The target is a CRP-like cAMP-binding protein from Actinomycetes.

Target sequence: MPIAAFGDHAPGSSHTVRDREPTAMPLPGLLSRLQLFRGLTPDQLRAVAAGCRFVALDRGEIVFHQGDPVRGFFFVLRGQVQITVSTPDGARKVMEIIREGEGFGEAVVFEGIDYPVTATALARTELLAVSSAAVLGLLDRDPGFARRMLANMAGRLRGLVQDVKSYSLRSSAQRVVGLLLSEAEAYGTPRGEVRLPARKQVLASRLNLAPETFSRVLHDLSADGLISVDGHRITLHDVPRLAARLE

Starting nanobody, numbered sequentially along the chain: QVQLVESGGGLVQAGDSLRVSCAGSGFNYSRYLLGWFRQAPGKEREFVASILASGLTFYADSVRGRFTISRDNAESMMYLQMNSLKPEDTAVYYCAAERLVTASSAFPPPEQYWGQGTQVTVSS

Here is the predicted structure of the unmutated complex.
């Protein structure tokens, strides 16, 4: 098929030739690196690629207007996109800024609703646009594609849950470190000593922490060599290093 | 009218380097994704390399590290520097341009333009 299209050229012609069948510029390699499309077969990647376009926008140009029928979703390859919503009084509110390597519009495509926001290029921007018709059509006719897409989305969700858990633990560690530094007697040396003023359960309550969380943070700090715990006595081995944890 | 003309093909030995060029006319390069494809006898046309208006480049795995695509918008030229050539690189090399879509809620049909090709032959 592609060979036949090229064999139709007139001899000696220098004129531009339109290919009857679109040829995907670099898309299979690019698509396989996007988390949403990771693990697709070559045939599946070609099918998605056939529904993709590269978009270039100057600063201020609109990707889609609030209320437009959904046609696809996008990934930012270069530049940035601002997401706004118009309020009933005609004001615009900035909801989000989408940066290089990030996507937008996926949820709207899968939900099948009109765009609820306006997307505007904040600088010279290049996007990969993915047709909703192409993706939804593949979901309908290829269970393997649908299963892979679900697996990729589930993996992303799992990663986000782990990130939230890690953030919460760091906040707990900062509360405990803050307590230790506030109770410490340290006189011109990198070492200090804390005599806990109450039982650990009482102190955890004061910090709005579960007792087991308080104990685990102390264990982690001890494992890192920052403290030693001996009953109600805590030795701070490196006050500057401990204080750095508050930042 | 968009026109693309390749040049610089030829016969070289395995391990040699060769640079092919693509001259464009009738369009503003800054509005186009540019690229190189190749087709060996009896095979389908395959992607080689491409370059966005921003300079972002993409390469097929078979040529990554050996080939370098570049563009000169002021001279309306695109280049493919091919180093460490292998006999399996023997093909007709085509330059291509795809018009970048301006933003809209629609997906217009692809608008692609192709040159006539230049032969690259790598002997062992």
């Amino acid at each position: 098929m592609p060979i036949a299209a090229f064999g139709d050229h007139a001899p000696g012609s220098s004129h531009t030739v339109r290919d009857r069948e679109p040829t995907a510029m670099p898309l299979p390699g690019l698509l396989s690196r996007l988390q949403l499309f990771r693990g697709l077969t070559p045939d599946q990647l070609r099918a998605v690629a056939a529904g993709c376009r590269f978009v270039a926008l100057d600063r201020g140009e609109i990707v889609f207007h609030q209320g437009d029928p959904v046609r696809g979703f996008f990934f930012v390859l270069r530049g940035q996109v601002q997401i706004t919503v118009s309020t009933p009084d005609g004001a615009r509110k900035v909801m989000e800024i989408i940066r290089e390597g990030e996507g937008f519009g996926e949820a709207v495509v899968f939900e099948g609703i009109d765009y609820p926001v306006t997307a505007t290029a904040l600088a010279r921007t290049e996007l990969l646009a993915v047709s909703s018709a192409a993706v939804l059509g593949l979901l309908d006719r290829d269970p393997g594609f649908a299963r892979r897409m679900l697996a990729n989305m589930a993996g992303r969700l799992r990663g986000l849950v782990q990130d939230v858990k890690s953030y919460s633990l760091r906040s707990s560690a900062q509360r405990v470190v803050g307590l230790l530094l506030s109770e410490a007697e340290a006189y011109g040396t990198p070492r200090g000593e804390v005599r806990l003023p109450a039982r650990k359960q009482v102190l955890a309550s004061r910090l709005n922490l579960a007792p087991e969380t308080f104990s685990r943070v102390l264990h982690d700090l001890s494992a890192d060599g920052l403290i030693s715990v001996d009953g109600h006595r805590i030795t701070l081995h490196d006050v500057p290093r401990l204080a750095a944890r508050l930042e | 009218q968009v026109q693309l003309v390749e040049s610089g093909g030829g016969l070289v030995q395995a391990g040699d380097s060769l640079r092919v060029s693509c001259a464009g006319s009738g369009f503003n390069y800054s509005r186009y994704l540019l690229g190189w494809f190749r087709q060996a006898p009896g095979k389908e046309r395959e992607f080689v390399a491409s370059i966005l208006a921003s300079g972002l480049t993409f390469y097929a795995d078979s040529v990554r590290g050996r080939f370098t695509i570049s563009r000169d918008n002021a001279e309306s030229m695109m280049y493919l520097q091919m180093n460490s050539l292998k006999p399996e690189d023997t093909a007709v090399y085509y330059c291509a341009a795809e018009r970048l879509v301006t933003a809209s809620s629609a997906f217009p049909p692809p608008e692609q333009y192709w040159g006539q090709g230049t032969q690259v032959t790598v002997s062992s």

All structures and effects here are computed predictions, not measurements.

## Mutant 1: F58T+F107K

If F58T+F107K were made in the starting design, our first template, binding would probably be severely compromised. Binder F58 rests on target P26 and L30, while F107 in CDR3 nestles among target R53, R71, G72 and A129 to S131. The mutant cannot be placed reliably. Lysine between two arginines looks unfavorable, but threonine also removes an aromatic ring, so either could be responsible.

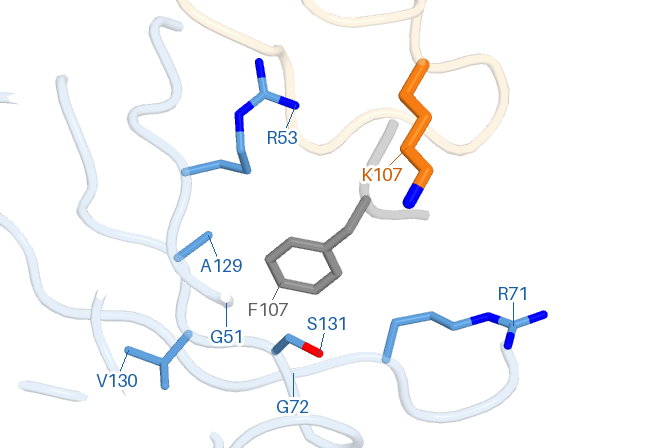
F107K overlaid on the template's pose near target R53, R71 and A129, with the old side chain gray, the new one orange and target residues blue. Throughout, dashed lines are the polar contacts of just the one model drawn; the text follows the consensus of the predictions, so the two can differ.

## Mutant 2: L100F+V101Y

Predicted affinity for L100F+V101Y is essentially unaltered, and the template stays. Binder F100 keeps the leucine's contacts with target F54 and A56 and adds V55. Binder Y101 loses V55 but retains the main-chain hydrogen bonds to target F54 and A56. That strand pairing needs no particular side chain, which may explain the tolerance.

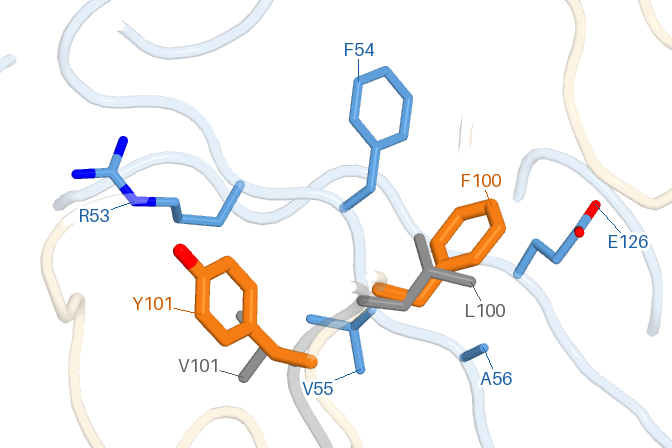
L100F+V101Y beside target R53 to A56 and E126.

## Mutant 3: G35S+F107Y

With G35S+F107Y, the nanobody is a weaker predicted binder than the template. Binder position 35 only grazes target M25 either way. Binder Y107 keeps target R71 and A129 but trades the phenylalanine's other neighbors for V55 and F74. The pose moves, breaking the salt bridge from binder R45 to target D19. The extra hydroxyl may fit poorly, although it is not tested alone.

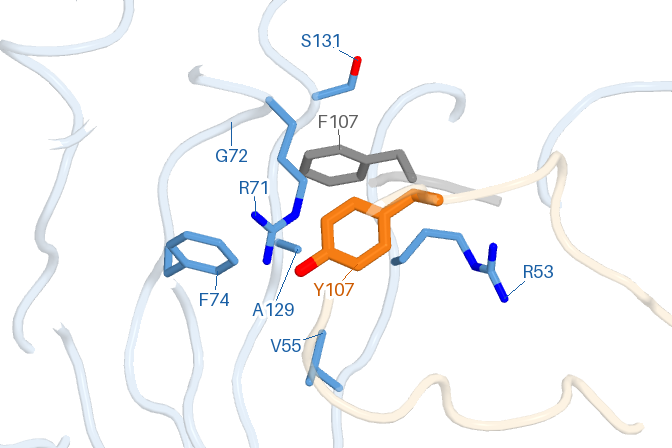
F107Y among target V55, R71, F74 and A129.

## Mutant 4: F58Y+E98K

Making F58Y+E98K would probably weaken binding greatly. In the template, binder F58 meets target P26 and L30, and binder E98 lies against target M25. No dependable pose emerges for the mutant. The charge reversal near target R53 is a plausible cause, but I cannot separate it from the new hydroxyl at 58.

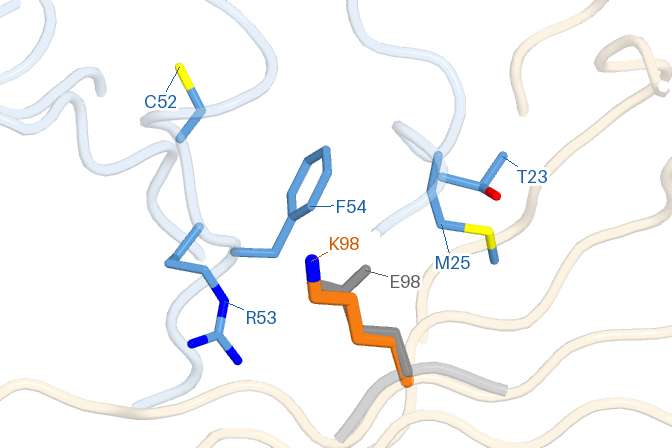
E98K overlaid on the template's pose near target M25, R53 and F54.

## Mutant 5: A96S+F107D

For A96S+F107D, modelled affinity is compromised. Binder position 96 loses its faint contact with target M25, and D107 holds none of the phenylalanine's contacts. The nanobody repositions, losing framework contacts with target M25 and D19. Despite its flanking arginines, the site around 107 seems to prefer a nonpolar ring to a carboxylate.

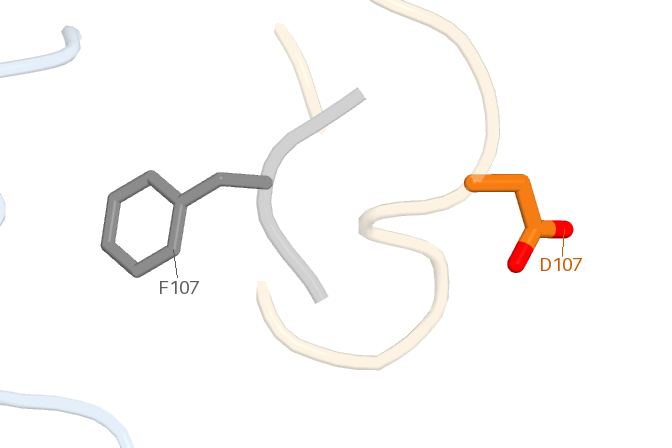
F107D with the old binder overlaid on the new pose, and no target residue near enough to draw.

## Mutant 6: S105D+A106P

The S105D+A106P mutant is a stronger predicted binder and becomes the template. Both CDR3 positions remain peripheral: D105 keeps only target R71 of the serine's light contacts, and P106 brushes target R53, V55 and A129 where alanine brushed R71. These contacts do not explain the gain. Proline may stiffen the loop, and aspartate may complement the nearby positive charge.

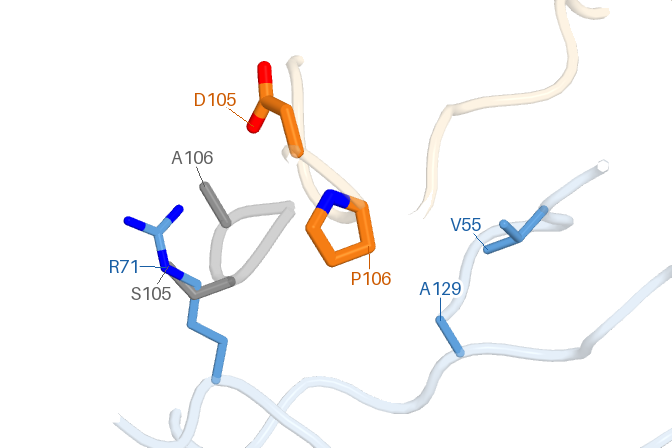
S105D+A106P near target V55, R71 and A129, with the old binder overlaid on the new pose.

## Mutant 7: L52N+S54N

Were L52N+S54N introduced, binding would be expected to fall sharply. In the template's CDR2, L52 lies against target F54 and E126, and S54 hydrogen-bonds to E126. The mutant has no trustworthy pose to inspect. Asparagine may be too polar to replace the leucine, too large to reproduce the serine's geometry, or both.

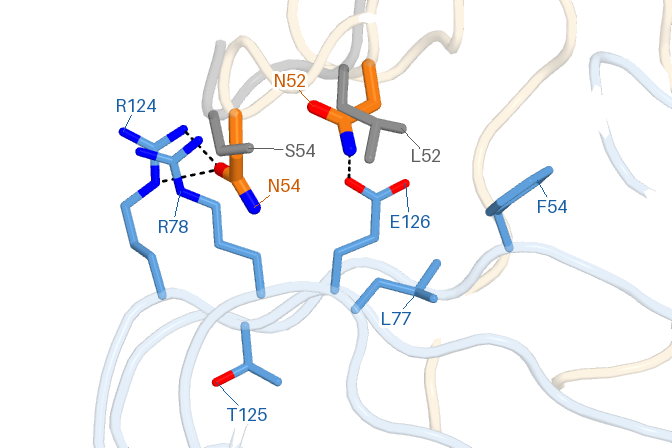
L52N+S54N near target F54, R78 and E126.

## Mutant 8: L100F+V101D

Computed affinity drops with L100F+V101D. Binder F100 again extends the leucine's contacts, here to target V55 and E126. Binder D101 preserves the backbone pairing but loses the valine's contacts with target R53 and V55. Since L100F is tolerated alongside tyrosine on the earlier template, I suspect the aspartate, whose charge is costly to shield from water.

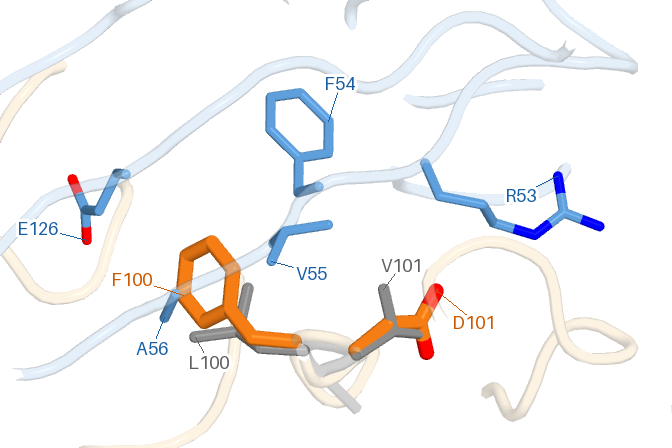
L100F+V101D along target R53 to A56, with E126 nearby.

## Mutant 9: L33M+Q112D

The nanobody carrying L33M+Q112D is predicted to bind more weakly than the template. Binder M33 keeps target F54 and adds M25, but binder F37 loses that same methionine. In CDR3, Q112 contacts target A5, whereas D112 only skims target P22 and T23. Either loss could matter.

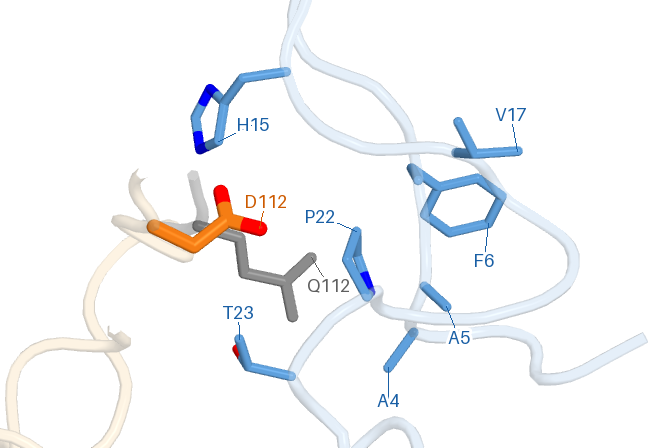
Q112D near target A5, P22 and T23.

## Mutant 10: L52I+Y113D

If L52I+Y113D were made, binding would probably suffer. Binder I52 retains the leucine's contacts with target F54 and E126 and adds L77. Binder Y113 leans on target H15, while D113 finds no lasting partner. The missing aromatic contact seems the likelier cause, though the pair leaves this open.

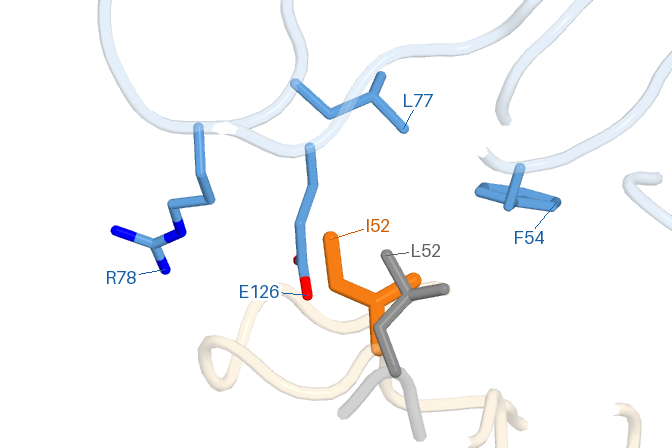
L52I among target F54, L77, R78 and E126.

## Mutant 11: A53P+T102P

Predicted affinity improves with A53P+T102P, and both substitutions join the template. Before and after, binder position 53 only grazes target E126, as 102 does target V55. The pose adjusts, bringing binder L56 against target R78 and taking binder V101 off target R53. With no new direct contact from either proline, the benefit may come from restraining the loops beside the hydrogen-bonding binder residues S54 and V101.

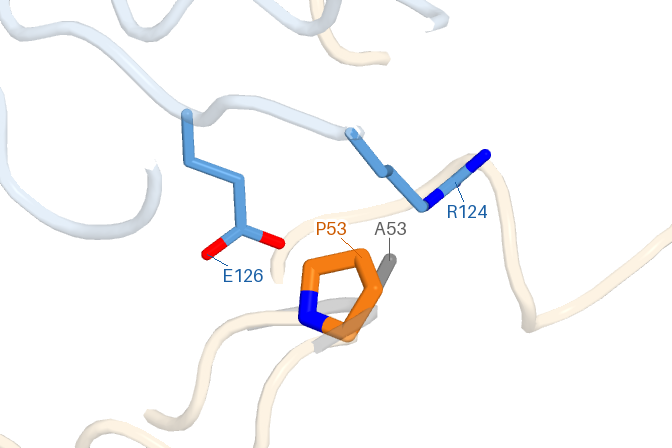
A53P near target R124 and E126.

## Mutant 12: P108I+P110L

With P108I+P110L, the modelled binder is comparable to the template, which is kept. Binder position 108 retains its backbone hydrogen bond to target R53. Binder L110 touches R53 as the proline does and also reaches target P22, T23 and A24. The extra contact brings no clear gain, perhaps because losing two prolines loosens CDR3.

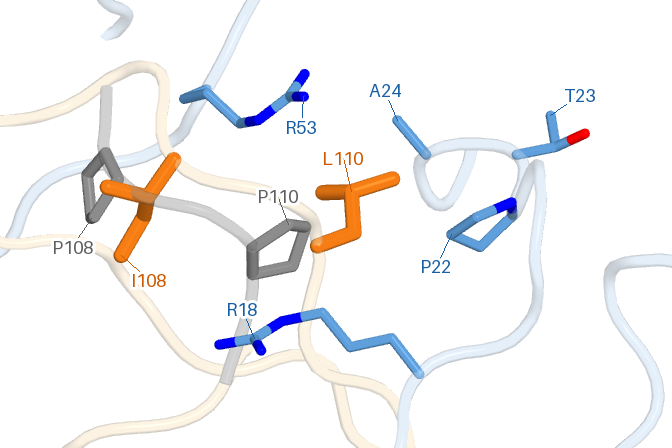
P108I+P110L beside target P22, T23, A24 and R53.

## Mutant 13: S30D+P106A

Introducing S30D+P106A would probably leave binding much the same, so neither is carried forward. Binder D30 turns a glancing contact with target R124 into a salt bridge and a backbone hydrogen bond. Binder R31 pairs with target D58 but also approaches the like-charged R124. Binder A106 keeps only target R71 of the proline's light contacts. Gains and losses may cancel, or neither substitution may matter much.

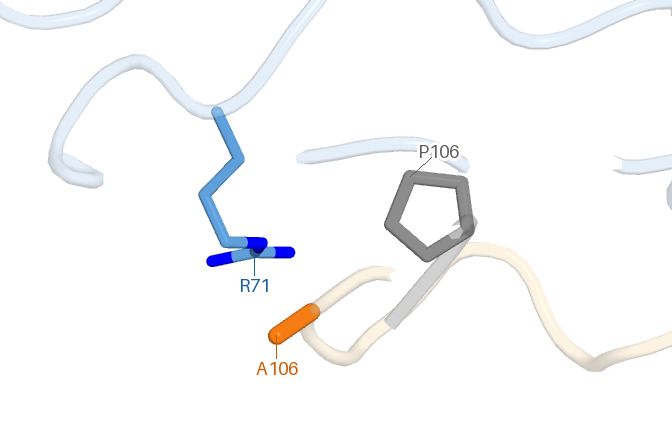
P106A near target R71, with the old binder overlaid on the new pose.

## Mutant 14: E98L+L100V

For E98L+L100V, predicted affinity improves, and both are kept. Binder position 98 moves from target M25 to F54, while V100 holds target F54 and A56 and adds V55. As the pose shifts, binder S54 gains a hydrogen bond to target R78, which binder L56 leaves. Replacing a carboxylate with leucine beside an aromatic ring plausibly helps, but neither substitution is isolated.

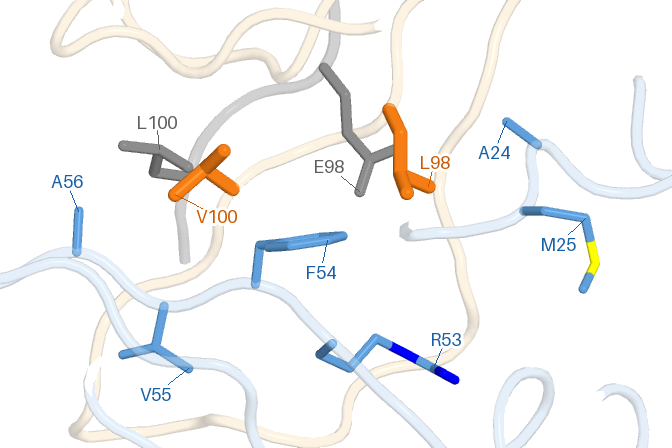
E98L+L100V near target M25, F54, V55 and A56.

## What the target wants

The best design combines A53P+E98L+L100V+T102P+S105D+A106P. Its interface is modelled with confidence, and its predicted binding is far better than the starting nanobody's.

Final sequence: QVQLVESGGGLVQAGDSLRVSCAGSGFNYSRYLLGWFRQAPGKEREFVASILPSGLTFYADSVRGRFTISRDNAESMMYLQMNSLKPEDTAVYYCAALRVVPASDPFPPPEQYWGQGTQVTVSS

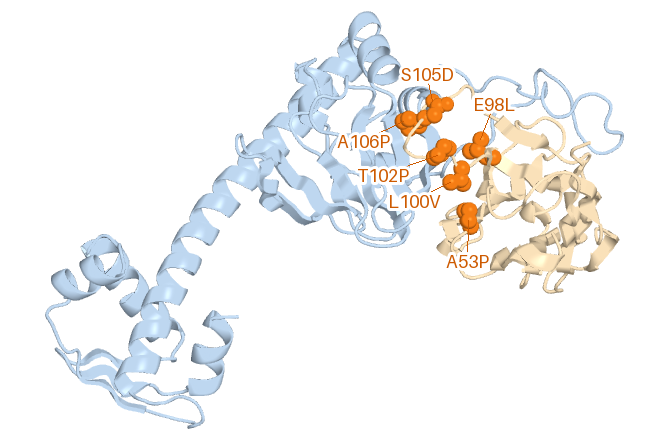
The final complex, with the target pale blue, the binder pale orange and side chains that differ from the start as orange spheres.

The predictions favor nonpolar side chains around target F54, supplied by binder L33, L52, L98 and V100. Binder V101 pairs its backbone with target F54 and A56, and an uncharged residue seems to suit that position. At binder 107 they favor phenylalanine, against target R71, G72 and A129 to S131. A small polar serine at binder 54 provides hydrogen bonds to target R78 and E126. Prolines at the lightly contacting binder positions 53, 102 and 106 accompany gains, as does aspartate at 105.

The predictions argue against lysine, aspartate or tyrosine at binder 107, aspartate at 101, 112 or 113, lysine at 98, and asparagines at 52 and 54. Both mutants that replace binder F58 also fare very poorly. Every substitution comes with a partner, so these preferences for individual positions remain inferences.